# Side-chain replacements in a nanobody designed against a fungal lipid transfer protein

The target is the phosphatidylglycerol/phosphatidylinositol transfer protein from Agaricales.

Target sequence: MKFTALFSLLSVAATVTAQNIALSFPTANATVTAGQNTTVQVSFPNSLTSVQHVSLVISLASCGQANECPSSAYETLGTPMYVGGFDPQYHESALPPYQNFSVQIPEGTAEGTNLLTVAHFMLLGASFVPILDFSNATVYATSA

Starting nanobody, numbered sequentially along the chain: EVQLVESGGGLVQAGGSLRLSCVASGITGELLAMAWYRQPPGNERDWVATIFLTVTEYADSVKGRFTVSRDNAKNTLYLQMNSLEPEDTATYYCWDAVRKIWGQGTLVTVSS

Modelled complex:
Amino acid sequence: MKFTALFSLLSVAATVTAQNIALSFPTANATVTAGQNTTVQVSFPNSLTSVQHVSLVISLASCGQANECPSSAYETLGTPMYVGGFDPQYHESALPPYQNFSVQIPEGTAEGTNLLTVAHFMLLGASFVPILDFSNATVYATSA
Amino acid sequence: EVQLVESGGGLVQAGGSLRLSCVASGITGELLAMAWYRQPPGNERDWVATIFLTVTEYADSVKGRFTVSRDNAKNTLYLQMNSLEPEDTATYYCWDAVRKIWGQGTLVTVSS
């Protein structure tokens, strides 16, 4: 019994890693236009575990002239297009909760393949387990 | 090997100030998303503050008294703690949310 609390903390951390955001829109290889707004839809699957959404970032990074996208969002997110809260809501009873964001594609966005990344920081459960989770999609940017 | 090492904890009287540091070693890239947590004696670990890019957020219990900041050139996260209260007594941990690693903690004791 004396070590049960320590193992319980480790167990909670392991179980929390199963909850992920999903980037429903844009889909891979969707076209976006520099200087114009596009819709980003971020879903959060239902869970019995309570969640405190701390912050969400939507960013865009160039994959360069060789179309070599960053292999890990851990190294760079690129230019932030949204930084703020996340409040997913039910809209259709058969679908998970989501929030739509209208973000402006930066006017200086390089034409070609770009990586759109959503990064979500949250606290899970009564122990407030900290989770940073990512979802991304490649998009094709055109000049305006 | 990436490691986080906290320092700056100690014994301080109520109303005093401390500045905690968390030095990251062995990293490649930036400290994008960092947080401070604290574990009061006999209690669960509680969230204190987060810095993600330029956005900072604080637990209600520390707003206005604590300030989180980051020096990417030194790979260091800071927590400035002012107007300390006995209820702030805890082991303070830094957390790298990108790399999912904890520091080993630094003890802060606030005496009345």
């Amino acid at each position: 019994m004396k070590f049960t609390a320590l193992f319980s903390l480790l167990s909670v951390a392991a179980t929390v890693t199963a909850q992920n955001i999903a980037l429903s829109f844009p889909t891979a290889n969707a076209t976006v236009t520099a200087g114009q707004n596009t819709t980003v839809q971020v879903s959060f699957p239902n869970s019995l575990t309570s969640v405190q959404h701390v912050s969400l970032v939507i960013s865009l990074a160039s994959c360069g002239q060789a179309n070599e996208c960053p292999s890990s969002a851990y190294e760079t997110l690129g230019t932030p297009m949204y930084v703020g809260g996340f409040d997913p809501q039910y809209h259709e009873s058969a679908l998970p909760p989501y929030q739509n964001f209208s973000v402006q594609i930066p006017e200086g966005t390089a034409e070609g393949t770009n990586l759109l990344t959503v990064a979500h920081f949250m606290l899970l459960g009564a122990s407030f387990v900290p989770i940073l989770d990512f979802s991304n999609a490649t998009v094709y940017a055109t000049s305006a | 090997e990436v490691q986080l090492v906290e320092s700056g904890g100690g014994l301080v009287q109520a109303g005093g100030s401390l500045r905690l540091s968390c030095v990251a070693s062995g990293i490649t890239g930036e400290l994008l998303a960092m947080a401070w947590y604290r574990q009061p004696p006999g209690n669960e670990r509680d969230w204190v503050a987060t810095i993600f890019l330029t956005v900072t957020e604080y637990a209600d219990s520390v707003k206005g008294r604590f300030t989180v900041s980051r020096d990417n050139a030194k790979n260091t996260l800071y927590l400035q703690m002012n107007s300390l209260e006995p209820e702030d007594t805890a082991t303070y941990y830094c957390w790298d949310a990108v790399r999912k690693i904890w520091g080993q903690g630094t003890l802060v004791t606030v005496s009345s």

All structures, and all judgments of whether a change strengthens, weakens or maintains binding, are computed rather than measured.

Round 1. The replacement F52Q, in CDR2, is predicted to diminish binding relative to the starting design, which remains the parent. The binder's Phe52 rests against target Val57, Leu77, Ala119 and Leu132, a nonpolar patch formed mostly by strands. The glutamine variant cannot be placed on the target with confidence. A flexible, polar amide is probably a poor substitute for an aromatic ring on this surface.

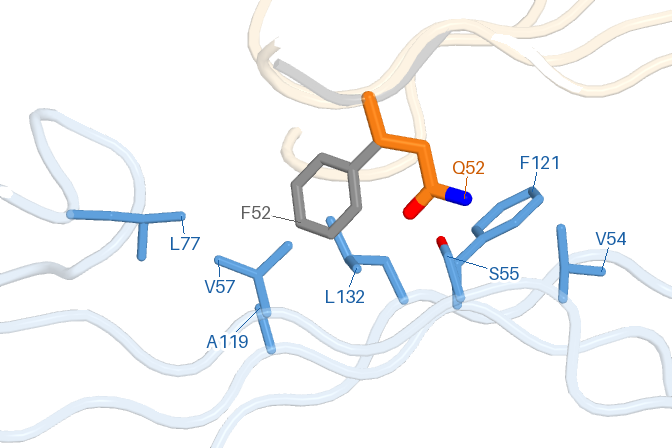
F52Q laid onto the parent's pose near target Val57, Leu77, Ala119 and Leu132, with the old side chain gray, the new one orange and target residues blue. Throughout, dashed lines are the polar contacts of just the one model drawn; some don't hold up in repeat predictions, and the text doesn't count them.

Round 2. T50I, also in CDR2, is predicted to be harmless but brings no clear gain, and the parent is kept. Thr50 contacts target Phe121. Isoleucine preserves that contact and reaches target Val54, while the binder's Ala97 loses its packing against target Leu132. The gain and the loss may offset each other.

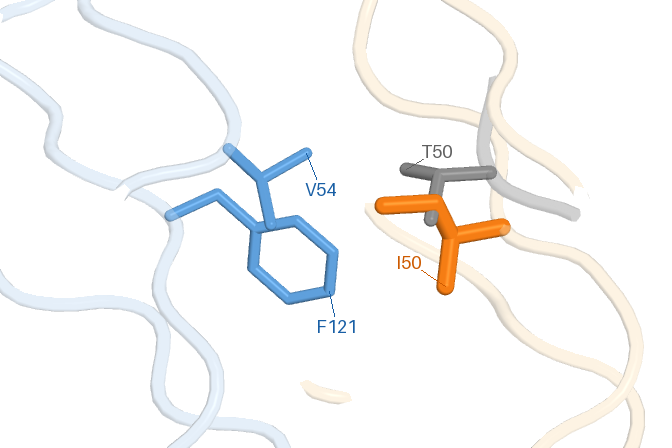
T50I beside target Val54 and Phe121.

Round 3. The CDR1 replacement L32V comes out behind in the prediction and is dropped. Leu32 lies against Leu77 in a target loop, whereas the variant has no reliable modelled position. Valine is also nonpolar, but it is shorter and branches closer to the backbone, which suggests that reach and shape matter here.

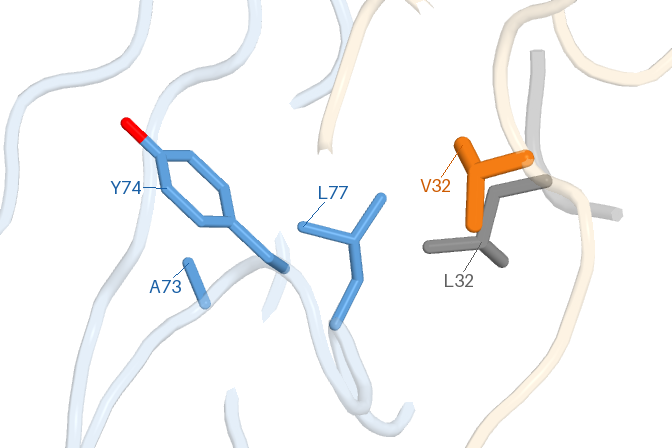
L32V with target Ala73, Tyr74 and Leu77.

Round 4. V55Y, in CDR2, is predicted to be harmful, so the parent stands. The binder's Val55 makes a nonpolar contact with Val83 on a target strand. With tyrosine, the arrangement of the complex is uncertain. The replacement adds both a large ring and a polar hydroxyl, and this round alone cannot separate their effects.

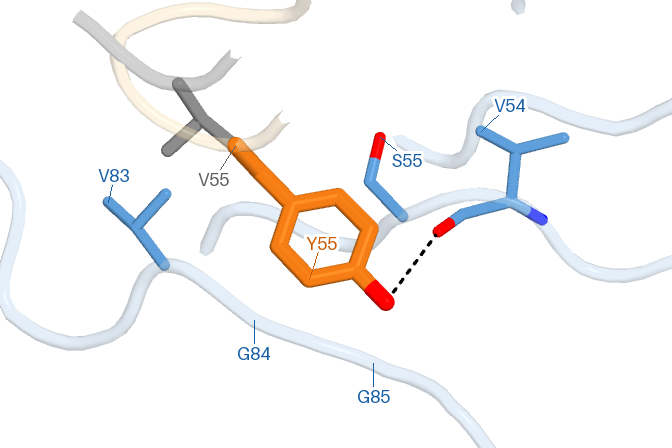
V55Y near target Val54, Ser55, Val83 and Gly84.

Round 5. A97L, in CDR3, is predicted to boost binding, and the variant becomes the parent. Ala97 packs against target Phe121 and Leu132, yet the larger leucine only grazes them. Elsewhere, the binder's Leu32 gains target Phe134 and its framework Trp47 gains target Pro130, while its Trp95 and Val98 lose target Pro130 and Leu132, respectively. The leucine's own contacts do not explain the result, which may reflect a shift in how the nanobody sits.

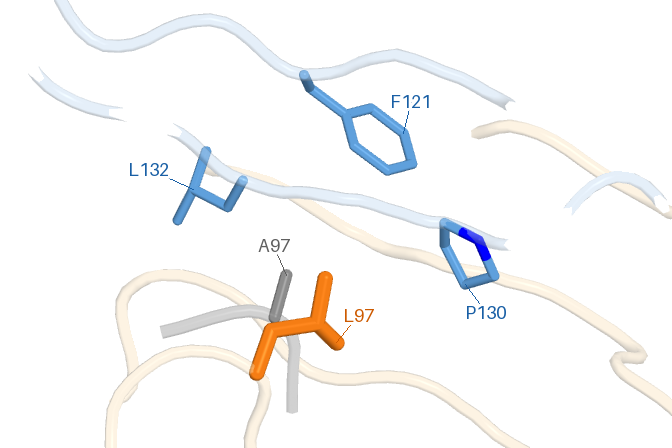
A97L with target Phe121, Pro130 and Leu132.

Round 6. Adding A33G in CDR1 puts the design ahead in the prediction, and it is carried forward with A97L. Alanine and glycine alike make only marginal contact with target Leu132. The new packing appears at other binder positions: Glu57 on target Phe121, Leu97 on target Pro130 and Val98 on target Phe134. Removing a methyl group frees space and loosens the backbone, which may let the surrounding side chains settle onto the target.

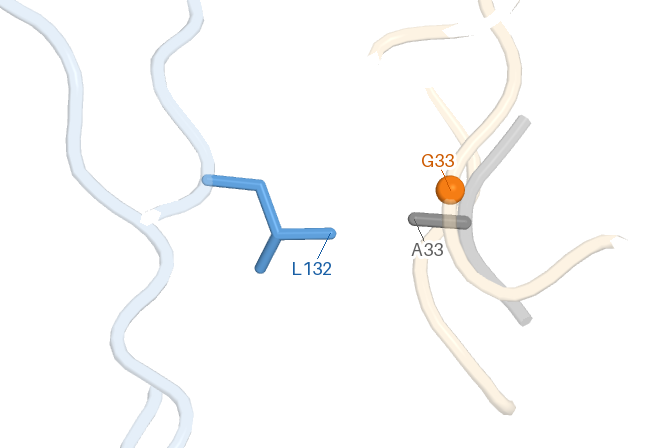
A33G beside target Leu132.

Round 7. The CDR1 replacement L32N is predicted to diminish binding and is not retained. In the current parent, Leu32 contacts target Ala73, Leu77 and Phe134. Asparagine exchanges this packing for a hydrogen bond to the backbone of target Glu75. Although the two side chains are similar in size, the polar bond apparently does not repay the lost hydrophobic contact.

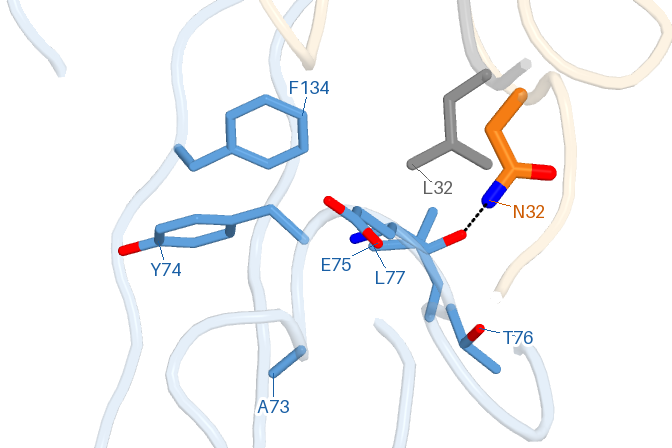
L32N among target Ala73, Glu75, Leu77 and Phe134.

Round 8. With F52D in CDR2, the design comes out far behind in the prediction, leaving the parent unchanged. Phe52 now sits against target Val57, Ala119, Phe121 and Leu132, and no dependable complex emerges for the variant. Aspartate would put a short, charged group, costly to strip of water, on a nonpolar surface. Together with F52Q, this suggests that the site tolerates polarity poorly.

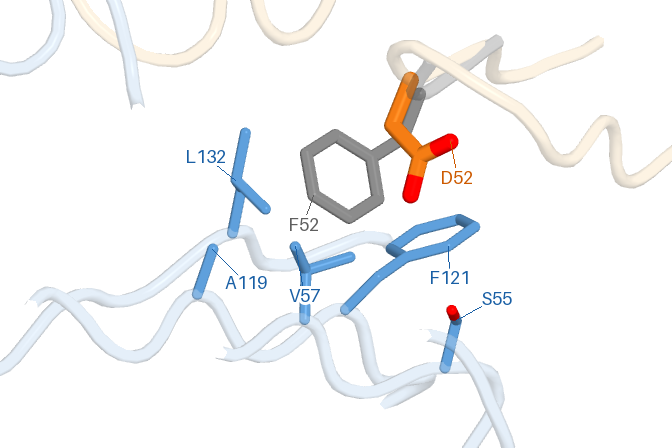
F52D laid onto the parent's pose, with target Val57, Ala119, Phe121 and Leu132.

Round 9. L32E in CDR1 and V98A in CDR3 are together predicted to be very harmful, and neither is kept. In the parent, both positions touch target Phe134, with Leu32 also on target Ala73 and Leu77 and Val98 on target Tyr74. The variant's placement is too uncertain to assign contacts. Adding a charge and shortening a nonpolar side chain could each disrupt this cluster, so the loss cannot be assigned to either alone.

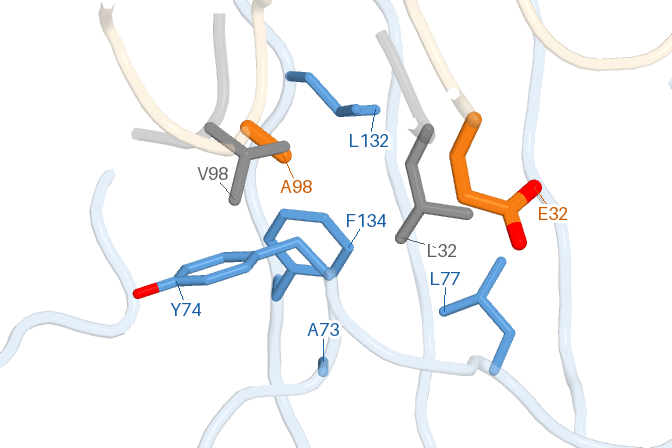
L32E and V98A with target Ala73, Tyr74, Leu77 and Phe134.

Round 10. V55F, in CDR2, is predicted to be helpful and joins the parent. Val55 at this stage contacts target Ser55 and Phe121. Phenylalanine keeps both and extends to target Val83, while the binder's Glu57 gains target Leu123. The ring plausibly covers more of the strand surface. The contrast with V55Y points to the hydroxyl as tyrosine's liability, although that replacement was made in an earlier parent.

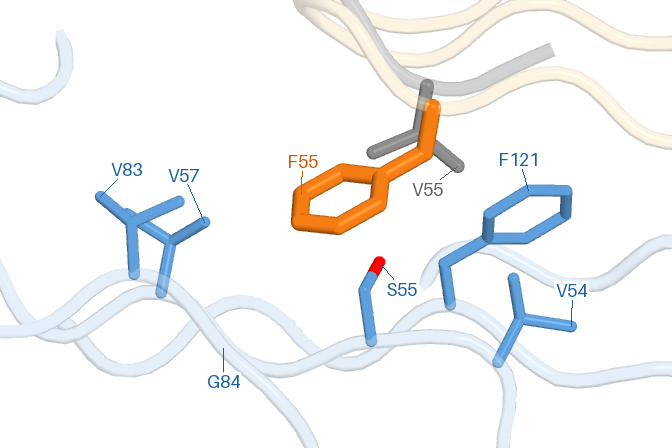
V55F near target Ser55, Val83 and Phe121.

Round 11. G29L, in CDR1, is predicted to diminish binding sharply and is discarded. Gly29 lightly brushes the target's helical residues Tyr74 and Glu75. Leucine finds no consistent partner there, and the binder's Leu32 loses target Phe134. Glycine may permit a loop shape or a close approach that a bulky side chain prevents.

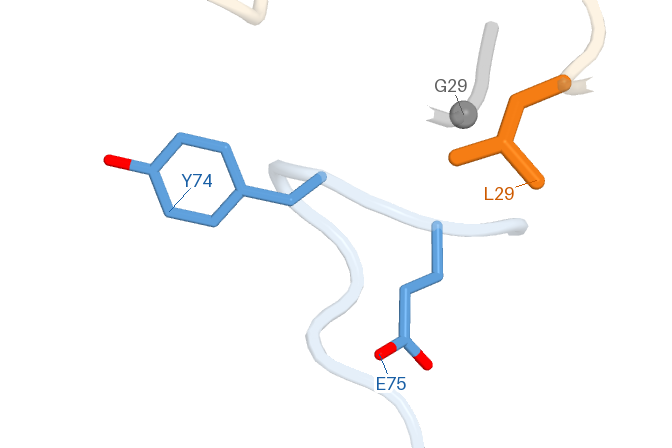
G29L beside target Tyr74 and Glu75.

Round 12. The neighbouring replacement E30G comes out behind in the prediction, so Glu30 stays. Its backbone forms a hydrogen bond with the backbone of target Tyr74, whereas glycine holds no persistent contact with the target. Glycine could in principle make the same bond, so the effect is probably indirect, perhaps through a more flexible CDR1.

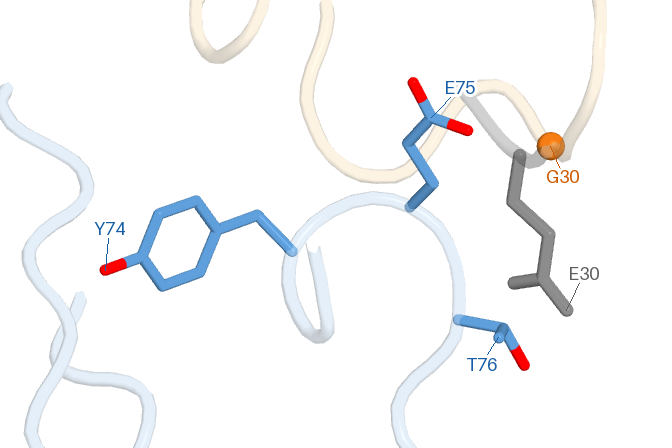
E30G with target Tyr74, Glu75 and Thr76.

Round 13. Combining L32F in CDR1 with F52Y in CDR2 is predicted to be very harmful, and the parent is retained. Leu32 contacts target Leu77 and Phe134, and Phe52 contacts target Val57, Ala119, Phe121 and Leu132. The variant yields no trustworthy binding geometry. A ring at position 32 may crowd its site, and a hydroxyl at position 52 may be buried without a partner, but neither replacement is tested separately.

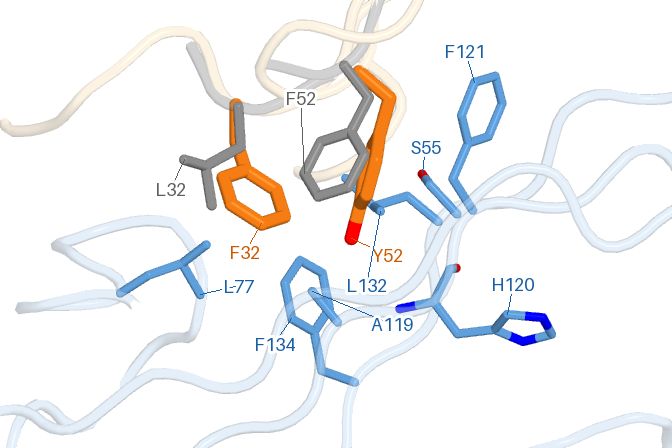
L32F and F52Y laid onto the parent's pose, with target Leu77, Ala119, Phe121, Leu132 and Phe134.

Round 14. E57V, in CDR2, comes out about level in the prediction and is not adopted. Despite its charge, the binder's Glu57 packs against target Val54, Phe121 and Leu123, presumably through its methylene groups. Valine keeps Val54 and Phe121 but misses Leu123, and the binder's Phe55 loses target Phe121. A better chemical match may be balanced by less complete packing.

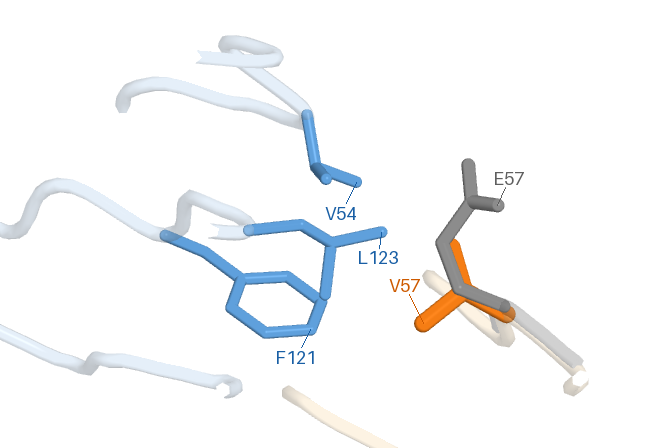
E57V with target Val54, Phe121 and Leu123.

Round 15. T50A and E57V together, both in CDR2, are predicted to boost binding greatly, and this variant becomes the parent. Each position keeps its target partners: Phe121 and Pro130 for Ala50, and Val54, Phe121 and Leu123 for the binder's Val57. Elsewhere, framework Trp47 gains hydrogen bonds to the backbone of target loop residues Ser127 and Phe128. The binder's Phe52 regains target Leu77, while its Leu97 loses target Pro130. The smaller side chains may let the nanobody seat more closely. Because E57V alone is neutral, T50A appears necessary for the gain, but whether it would suffice is untested.

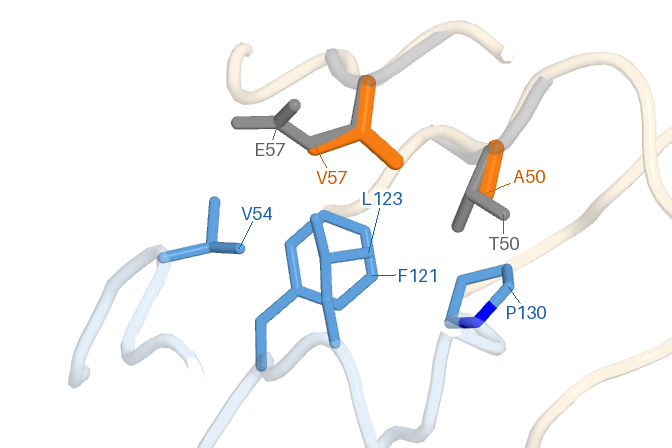
T50A and E57V, with the previous binder laid onto the new pose, near target Val54, Phe121, Leu123 and Pro130.

Round 16. The CDR2 replacement V57F falls far behind in the prediction and is set aside. The binder's Val57 contacts target Val54, Phe121 and Leu123. Phenylalanine gives up Leu123, and the binder's Phe55 no longer packs against target Phe121. The same contacts are lost in round 14 without a penalty, so they do not explain the size of this drop. The ring may simply be too large for the space.

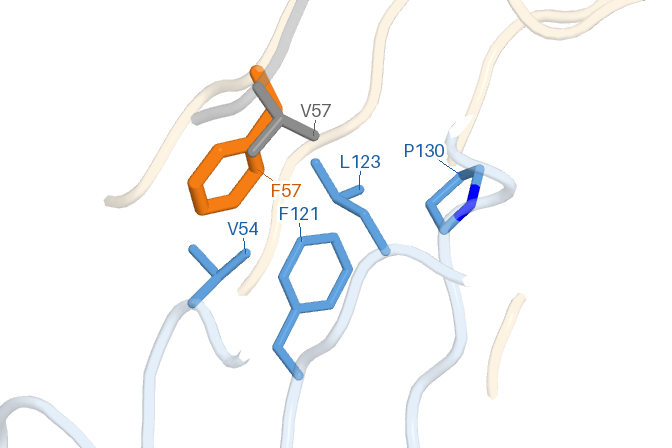
V57F with target Val54, Phe121, Leu123 and Pro130.

The best design is the parent from round 15, which carries A33G, T50A, V55F, E57V and A97L. It comes out far ahead of the starting nanobody in the prediction, and its interface is modelled with confidence.

Final sequence: EVQLVESGGGLVQAGGSLRLSCVASGITGELLGMAWYRQPPGNERDWVAAIFLTFTVYADSVKGRFTVSRDNAKNTLYLQMNSLEPEDTATYYCWDLVRKIWGQGTLVTVSS

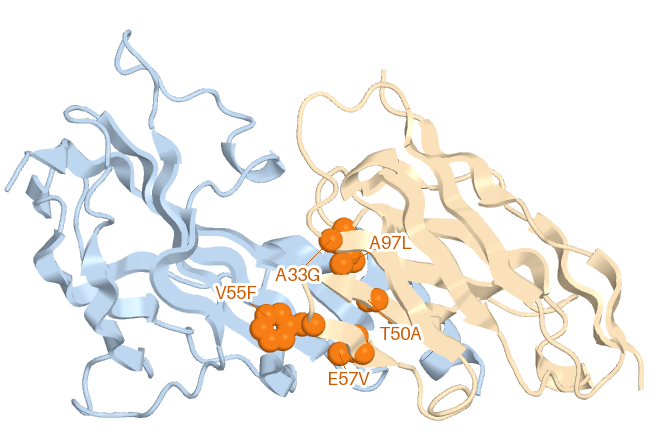
The whole final complex, with the target pale blue, the binder pale orange and the side chains that differ from the start shown as orange spheres.

Against this target, the predictions favor a closely fitted nonpolar surface over the strands around target Phe121 and Leu132. CDR2 supplies much of it. The binder's Phe52 spans target Val57, Leu77, Ala119, Phe121 and Leu132, its Leu53 also touches target Val57, and its Phe55 extends to target Val83. Beside these rings, the compact pairing of alanine at binder position 50 and valine at 57 is preferred. Leucine at 32, glycine at 33 and leucine at 97 are also favored, with Leu32 and Val98 meeting target Phe134 and Leu97 resting on target Leu132.

Polar contacts in the final model involve the target's loop and helical residues. The binder's Trp47 bonds to the backbone of target Ser127 and Phe128 while packing against target Leu123 and Pro130. Target Glu75 forms a backbone hydrogen bond with the binder's Glu30 and a salt bridge with its Arg99.

The predictions favor keeping the binder's Gly29 and Glu30. They disfavor polar or charged residues in place of Phe52, valine or asparagine in place of Leu32, and the pairs L32E with V98A and L32F with F52Y. Added bulk is favored only at particular sites: phenylalanine at 55 and leucine at 97 are predicted to help, whereas leucine at 29, phenylalanine at 57 and, in the starting design, tyrosine at 55 are predicted to be harmful.